# Side-chain swaps in a nanobody against ribosomal protein eL30

The surface this nanobody covers on eL30, a large ribosomal subunit protein from Thermoproteaceae, is a hydrophobic β-strand flanked by loops and helices. The binder's CDR3 loop forms backbone hydrogen bonds with the strand, while CDR2 lies against the neighboring loops.

Target sequence: MSVSVDISRELQVAVTTGRVLVGYKSTKRSILAGQSKMVIIAANAPIAVKNDLEYYAKLAGVPIFIFPGSSLELGAAVRKPFKISAMSIIEPGQSEILKLVGHA

Starting nanobody: EVQLVESGGGLVQPGGSLTLSCAASGFTFFSYEMAWYRQAPGKKRELVAGIFGNGFTQYMDSVKGRFTISRDNAKNSVYLQMNSLRAEDTAVYYCARLSPIIYPGRPREVSWGQGTLVTVSS

Computed backbone of the complex, before any changes:
């Protein structure tokens, strides 16, 4: 909230220098496998998808960031030609994206 | 200091309409999802509708088609237009600012207004 991070830029850095998974099913599997460090959910993700991912992320100790844009905008932010309702950060690489969830 | 001040509640007959307003201050309004929650006597507070700075909205099923959430980012204001009101819509309605971050093991951080009472009664 007080931290100013260019969300789209940092997501692109994570995609290019780290390891991310995109899509609801891949995101859920990464949470269940204990691999996820952060989950990102698009603003217009279906409520069932949001609730399901929130449930498992809370059990696994994984923070969630609600991206302030549509699934189309989230896909565009990471330069993919398709919509992304949810994605998982496995390794941030050189990205500062994990500062959003600072554990403060 | 974050302040959320609701207004527009009142007594209305079934089938009637009412507009709630929320004036927000003390934070970067555009950056936050804003929402209306309601709490009927003896029940848990529940999400009614939410809206992001870019205008995307979500609604609970029971209000879809009857309620419309909107925001005016220039005026730092959120609105709830309630049409076709029913007795079950009777509740205290709260304006809320929602944190974009959900930490495990903690409730989502929410800043609340004081609430405005809506009573739907013949």
């Amino acid at each position: 909230m007080s931290v100013s991070v260019d969300i789209s830029r940092e997501l692109q850095v994570a995609v290019t220098t780290g390891r991310v998974l995109v899509g609801y099913k891949s995101t859920k599997r990464s949470i269940l496998a204990g691999q996820s460090k952060m989950v990102i959910i698009a603003a217009n993700a279906p409520i069932a998808v949001k609730n399901d991912l929130e449930y498992y992320a809370k059990l696994a100790g994984v923070p969630i960031f609600i991206f302030p844009g549509s699934s189309l905008e989230l896909g565009a932010a990471v330069r993919k030609p398709f919509k992304i309702s949810a994605m998982s950060i496995i390794e941030p690489g050189q990205s500062e994206i994990l500062k959003l969830v600072g554990h403060a | 200091e974050v302040q959320l001040v609701e207004s527009g509640g009142g007594l209305v007959q079934p089938g009637g309409s009412l507009t709630l307003s929320c004036a927000a201050s003390g934070f970067t309004f555009f950056s936050y999802e804003m929402a209306w929650y309601r709490q009927a006597p003896g029940k848990k507070r529940e999400l009614v509708a939410g809206i992001f700075g870019n205008g995307f909205t979500q609604y609970m099923d029971s209000v879809k088609g009857r309620f419309t959430i909107s925001r005016d980012n220039a005026k730092n204001s959120v609105y709830l237009q309630m049409n076709s009101l029913r007795a079950e819509d009777t509740a205290v309605y709260y304006c809320a600012r929602l944190s974009p971050i959900i930490y495990p093991g903690r409730p989502r951080e929410v800043s609340w207004g004081q609430g405005t009472l809506v009573t739907v009664s013949s």

Each candidate is made from, and compared with, the best design so far, called the reference. Numbering is sequential along each chain and follows no antibody scheme. All structures and changes in binding described here are predictions rather than measurements.

## p.Ile102His

Predicted affinity is lower with p.Ile102His in CDR3. Isoleucine lies against target Glu54, Ile64 and Ile66, and its backbone hydrogen-bonds to that of Ile64. The candidate cannot be placed reliably, suggesting that a polar ring suits this largely nonpolar site poorly.

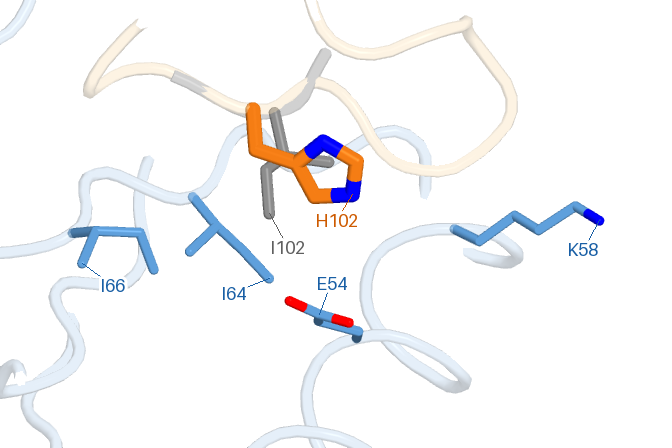
The p.Ile102His swap, with the old side chain gray, the new one orange, and target Glu54, Lys58, Ile64 and Ile66 blue. Throughout, dashed lines are the polar contacts of just the one model drawn; only those that persist from model to model count as bonds in the text.

## p.Phe52Val

In CDR2, p.Phe52Val leaves predicted affinity about the same. Phenylalanine spans target Ala43, Ile66 and Pro68, whereas valine reaches only Ala43. Binder Pro104 gains a contact with target Lys58, which may offset the loss. The reference stands.

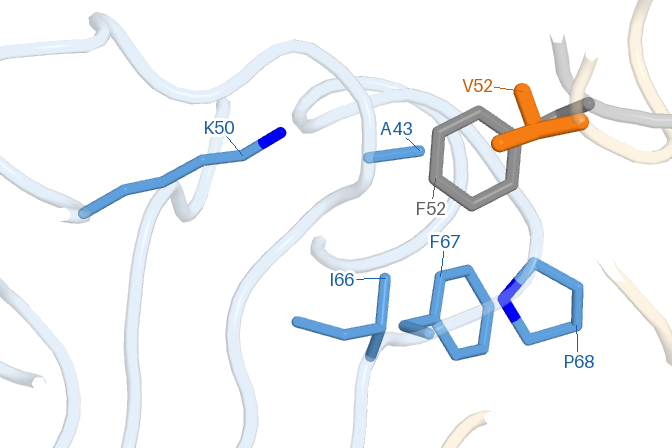
The p.Phe52Val swap beside target Ala43, Ile66 and Pro68.

## p.Phe52Tyr

The swap p.Phe52Tyr is predicted to be neutral and is not kept. Tyrosine retains target Ala43 and Ile66 but loses Pro68, and binder Pro104 again reaches target Lys58. The patch seems to accept an added hydroxyl without rewarding it.

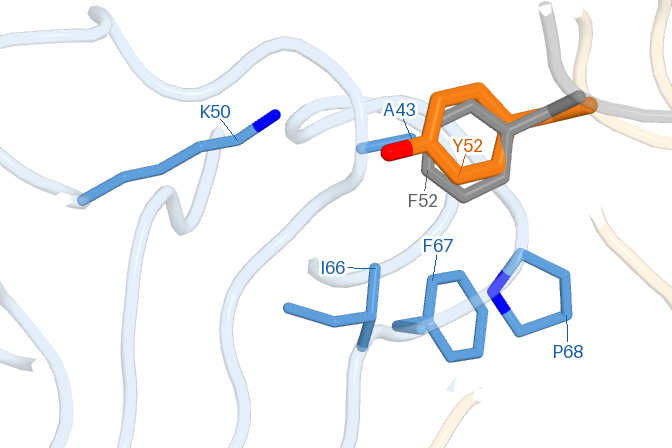
Target Ala43, Ile66 and Pro68 around p.Phe52Tyr.

## p.Pro100Ser

With p.Pro100Ser in CDR3, predicted affinity is essentially unchanged, so proline stays. Both residues rest against target Phe65 and form a backbone hydrogen bond with Ile66. That bond needs no particular side chain, which probably explains the tolerance.

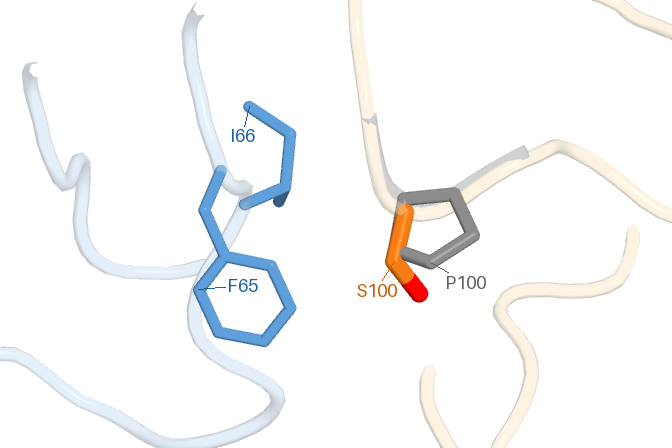
The p.Pro100Ser swap with target Phe65 and Ile66.

## p.Tyr32Trp

The CDR1 swap p.Tyr32Trp makes no clear difference to predicted affinity. Tyrosine only grazes target Met1, while the larger tryptophan packs against it. Chain ends are often mobile, so this contact may be worth little. Tyrosine is retained.

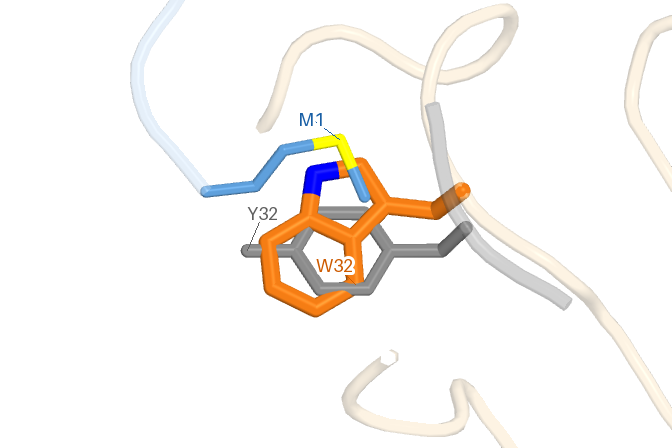
The p.Tyr32Trp swap next to target Met1.

## p.Gln58His

The CDR2 swap p.Gln58His is predicted to improve binding, and this candidate becomes the reference. Glutamine hydrogen-bonds to target Lys50, whereas histidine has no lasting partner on the target. Binder Ile102 also loses its contact with target Ile66. These losses do not explain the gain.

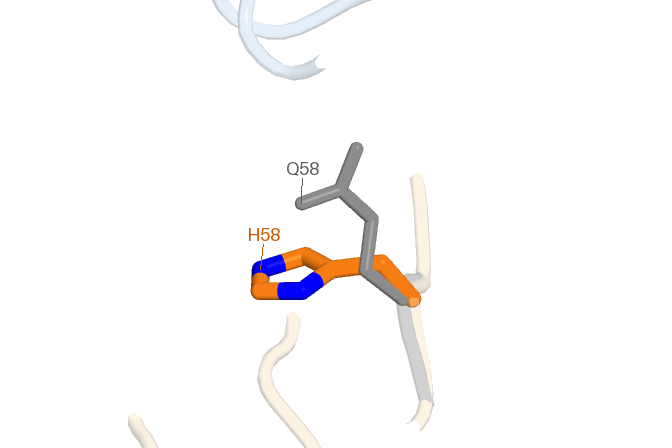
The p.Gln58His swap, with the old binder overlaid on the new pose and no target residue near enough to draw.

## p.Phe52Arg

Predicted affinity is much lower with p.Phe52Arg. The reference's ring covers target Ala43, Ile66 and Pro68, but the arginine candidate yields no dependable complex. Since valine and tyrosine are tolerated, the likely problem is a charge against a nonpolar patch.

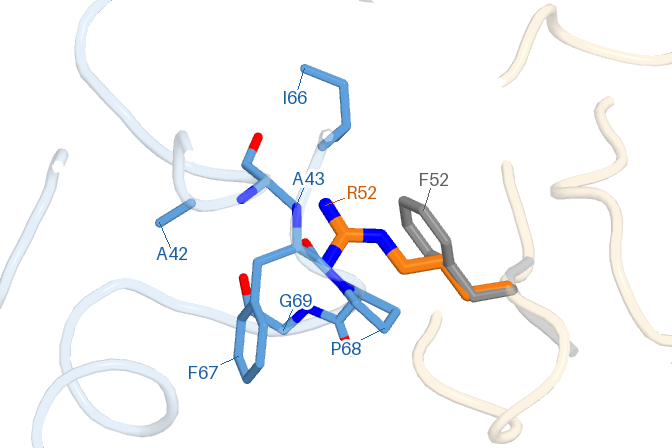
The p.Phe52Arg candidate overlaid on the earlier pose, with target Ala43, Ile66 and Pro68.

## p.Phe30Ile

The candidate carrying p.Phe30Ile in CDR1 roughly matches the reference in predicted affinity and is set aside. Neither side chain touches the target consistently, so exchanging one hydrophobic group for another appears to matter little.

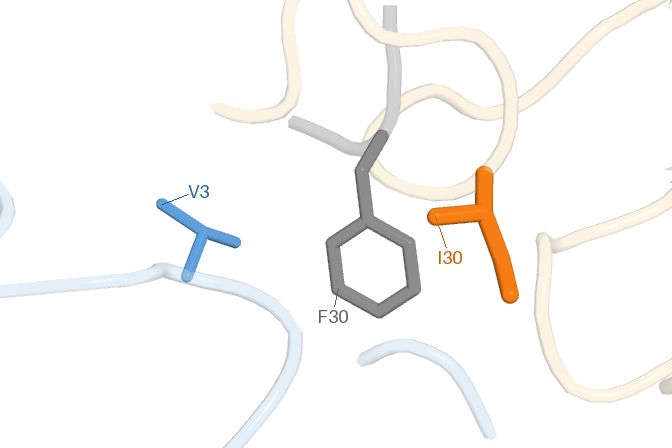
The p.Phe30Ile swap with target Val3.

## p.Ile102Gln

The swap p.Ile102Gln is predicted to impair binding severely. In this reference, isoleucine fits between Glu54 on a target helix and Ile64 on the strand. With glutamine, the binder's placement becomes uncertain, plausibly because burying an amide costs hydrogen bonds to water.

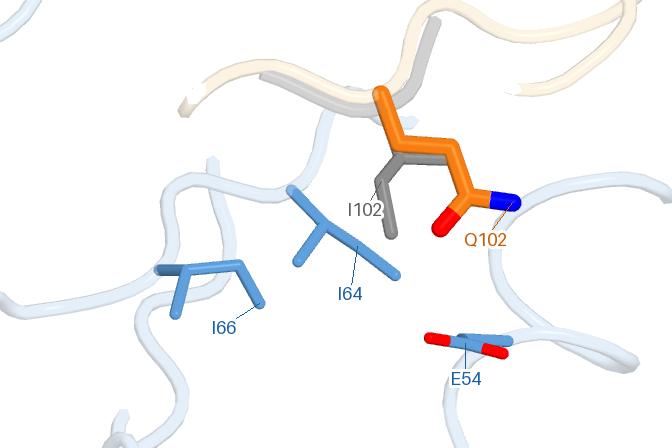
Target Glu54, Ile64 and Ile66 around p.Ile102Gln.

## p.Ile102Ser

With p.Ile102Ser, predicted affinity is far lower. No reliable arrangement emerges, and serine is probably too short and polar to replace isoleucine against target Glu54 and Ile64. Histidine, glutamine and serine differ in size yet all fare worse, pointing to a need for hydrophobic bulk.

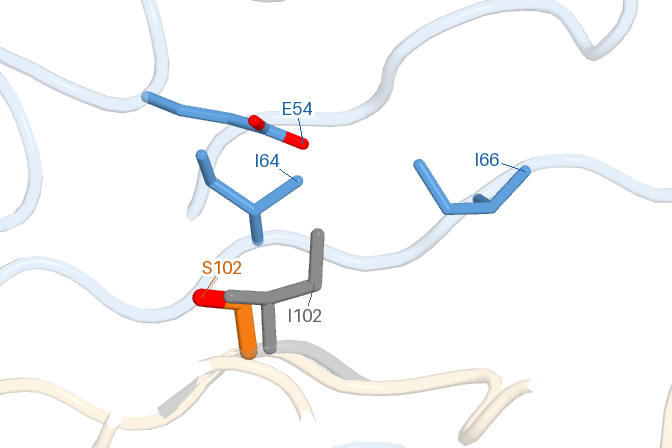
The p.Ile102Ser swap beside target Glu54, Ile64 and Ile66.

## p.Ser31Phe

Predicted affinity holds level with p.Ser31Phe in CDR1. A hydrogen bond to the backbone of target Met1 gives way to packing against Ile7. CDR2 shifts too: binder Asn54 gains contact with target Gly69 and Glu73, hydrogen-bonding to the latter, while binder Phe52 and Phe56 lose target Pro68 and Gly69, respectively. These changes may cancel, and the reference stands.

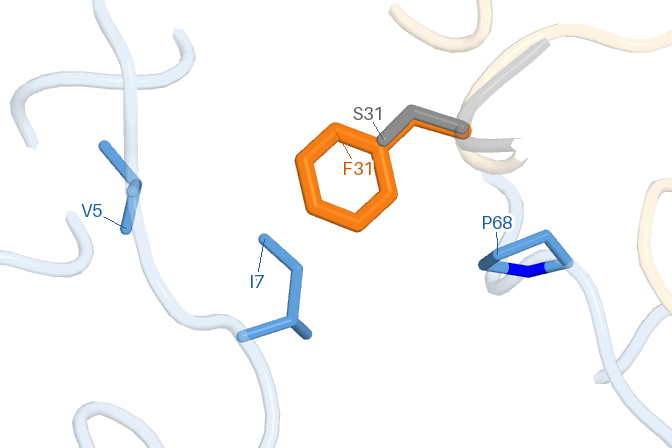
The p.Ser31Phe swap with target Val5, Ile7 and Pro68, the old binder overlaid on the new pose.

## p.Pro104His

In CDR3, p.Pro104His is predicted to impair binding greatly. Proline nestles against target Lys58 and the loop of Gly61, Val62 and Pro63, while the histidine candidate has no trustworthy placement. Proline's compact ring may both fit this corner and hold CDR3 in shape.

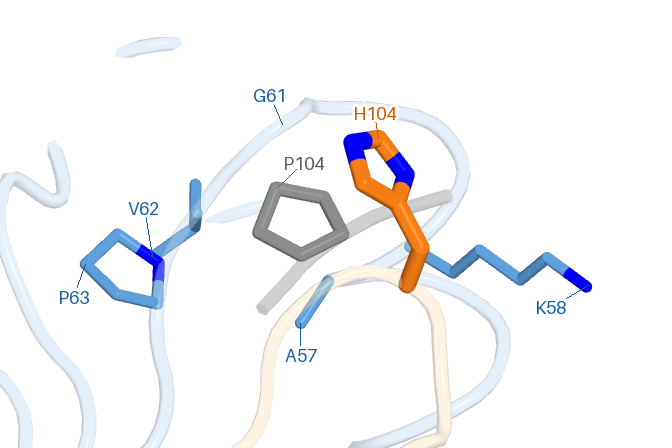
Target Lys58, Gly61, Val62 and Pro63 around p.Pro104His.

## p.Ser31Lys

The swap p.Ser31Lys has little effect on predicted affinity and is not adopted. Lysine merely brushes target Met1, giving up serine's hydrogen bond to its backbone. As with phenylalanine, that bond appears dispensable.

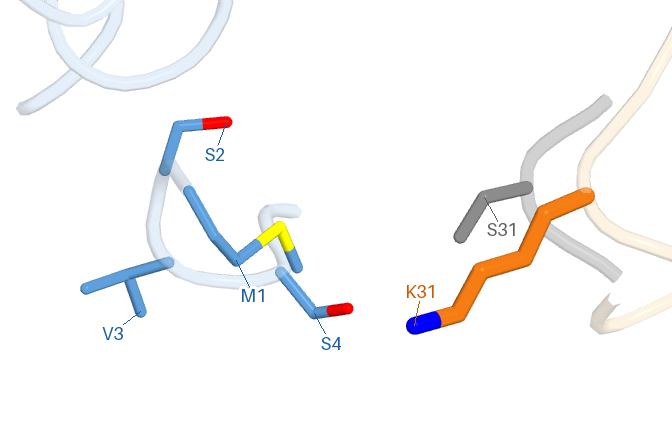
The p.Ser31Lys swap beside target Met1, Ser2, Val3 and Ser4.

## p.Phe30Ile + p.Asn54Leu

Together, p.Phe30Ile + p.Asn54Leu give much higher predicted affinity, and both enter the reference. In CDR2, Asn54 hydrogen-bonds to the backbone of target Pro68. Leucine bonds there through its own backbone and also packs against Pro68, Gly69 and the helix residue Glu73. Binder Ile30 only skims target Pro68.

Elsewhere, binder Phe56 trades target Gly69 for Asn44, while binder Ile101 and Ile102 gain target Phe65 and Ile66, respectively. Because p.Phe30Ile alone is neutral, leucine's added nonpolar packing probably supplies the gain, although cooperation remains possible.

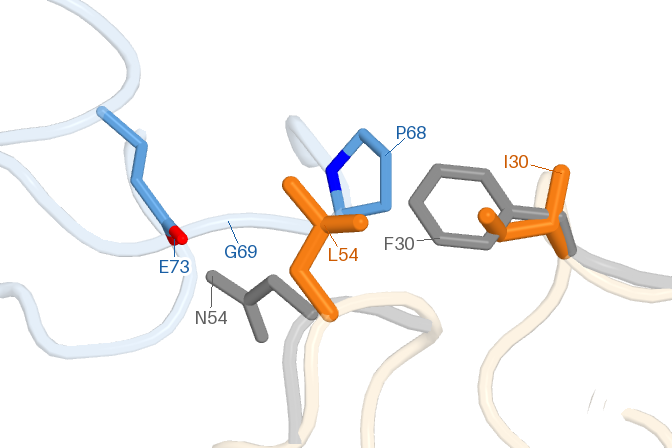
The p.Phe30Ile + p.Asn54Leu swaps with target Pro68, Gly69 and Glu73, the old binder overlaid on the new pose.

## p.Tyr103Val + p.Pro104Leu

Predicted affinity is far lower for p.Tyr103Val + p.Pro104Leu. In the reference, tyrosine leans on target Val101 in a helix, and proline on the loop from Gly61 to Pro63. The candidate's contacts are too uncertain to read. Losing proline is a plausible cause, given p.Pro104His, but the smaller side chain at 103 may contribute.

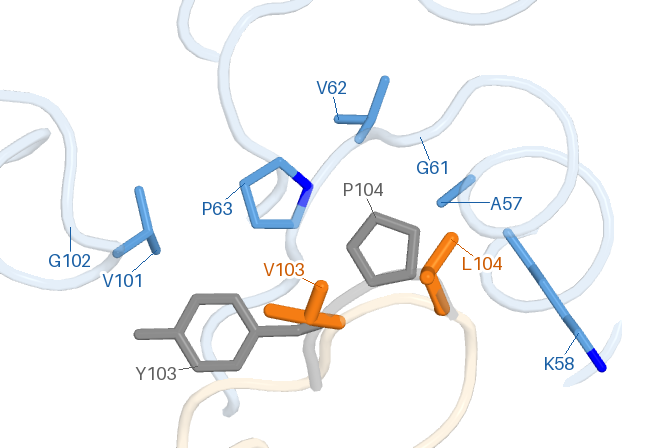
The p.Tyr103Val + p.Pro104Leu swaps with target Gly61, Val62, Pro63 and Val101.

## p.Phe52Met + p.Pro104Leu

The pair p.Phe52Met + p.Pro104Leu is predicted to impair binding sharply. It replaces both the ring on target Ala43, Ile66 and Pro68 and the proline on the target's Gly61 loop, leaving no well-defined complex. Position 52 accepts other uncharged residues, so suspicion falls on position 104, though neither swap is tested alone.

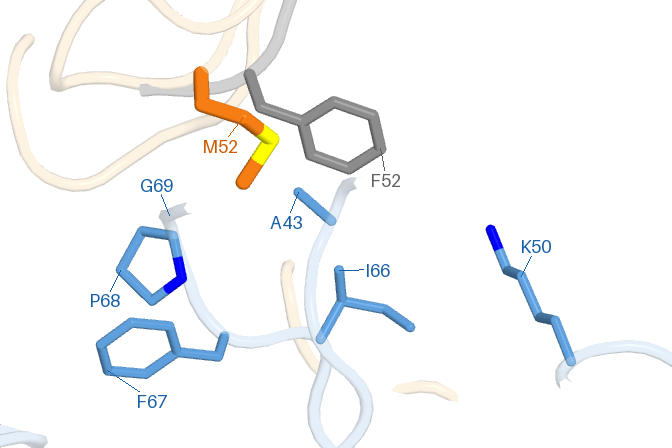
The p.Phe52Met swap beside target Ala43, Ile66 and Pro68.

## p.Phe56Val

Predicted affinity is higher with p.Phe56Val in CDR2, which is carried into the reference. Valine keeps the contacts with target Ala43 and Asn44 and adds Ser70, although binder Ile101 loses target Phe65. A compact, branched side chain may settle between these loops more easily than a ring.

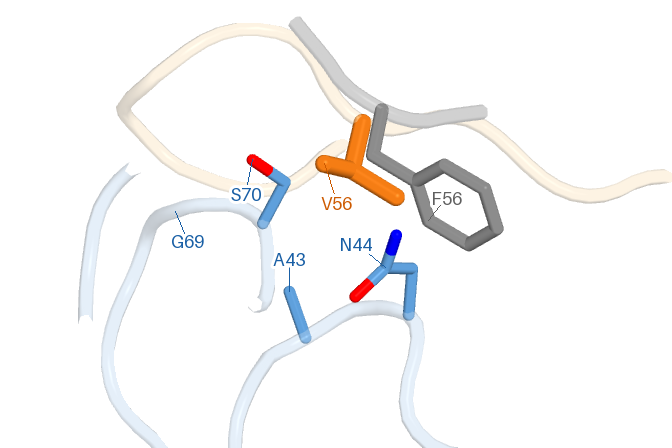
Target Ala43, Asn44, Gly69 and Ser70 around p.Phe56Val.

## p.Ser31Ile + p.Gly53Met

The combination p.Ser31Ile + p.Gly53Met makes predicted affinity much lower. Serine sits against target Val3, which isoleucine hardly reaches. In CDR2, methionine presses on target Pro68, which glycine only grazes, and binder Val56 gains target Gly69. These contacts do not explain so large a loss. Position 31 tolerates other swaps, so CDR2 may need glycine's small size or backbone freedom, but the effects are not separated.

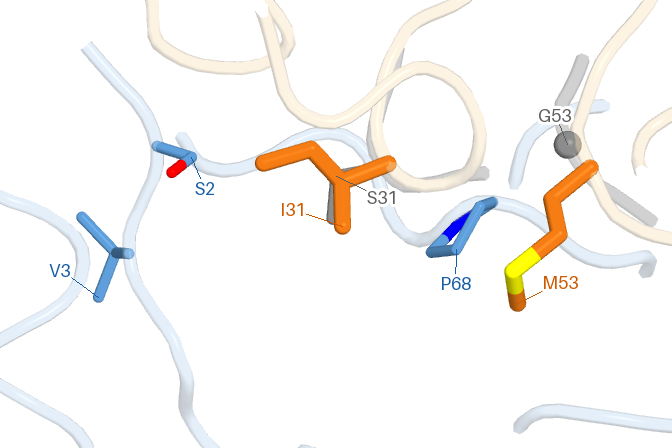
The p.Ser31Ile + p.Gly53Met swaps with target Ser2, Val3 and Pro68.

## p.Phe30Ile + p.Asn54Leu + p.Phe56Val + p.Gln58His

The best design in the series carries these four swaps. Its predicted affinity is much higher than the starting nanobody's, and its interface is modelled with confidence.

Final nanobody: EVQLVESGGGLVQPGGSLTLSCAASGFTFISYEMAWYRQAPGKKRELVAGIFGLGVTHYMDSVKGRFTISRDNAKNSVYLQMNSLRAEDTAVYYCARLSPIIYPGRPREVSWGQGTLVTVSS

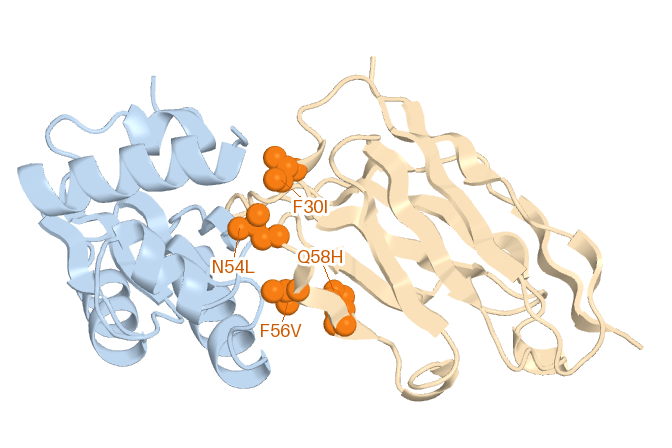
The whole final complex, with the target pale blue, the binder pale orange and side chains that differ from the start as orange spheres.

The predictions favor a binder whose CDR3 positions 100 and 102 pair through their backbones with target Ile66 and Ile64. Hydrophobic Ile102 and compact Pro104 appear to anchor this loop, while Ile101 and Tyr103 cover target Val101. Position 100 accepts proline or serine, and the single swaps in CDR1 change little.

In CDR2, the predictions favor an uncharged, largely hydrophobic residue at 52, leucine at 54 against target Pro68, Gly69 and Glu73, and valine at 56. Histidine is preferred at 58, for reasons the contacts do not reveal. The changes to avoid are polar residues at 102, arginine at 52, replacement of Pro104 and, less certainly, added bulk at Gly53.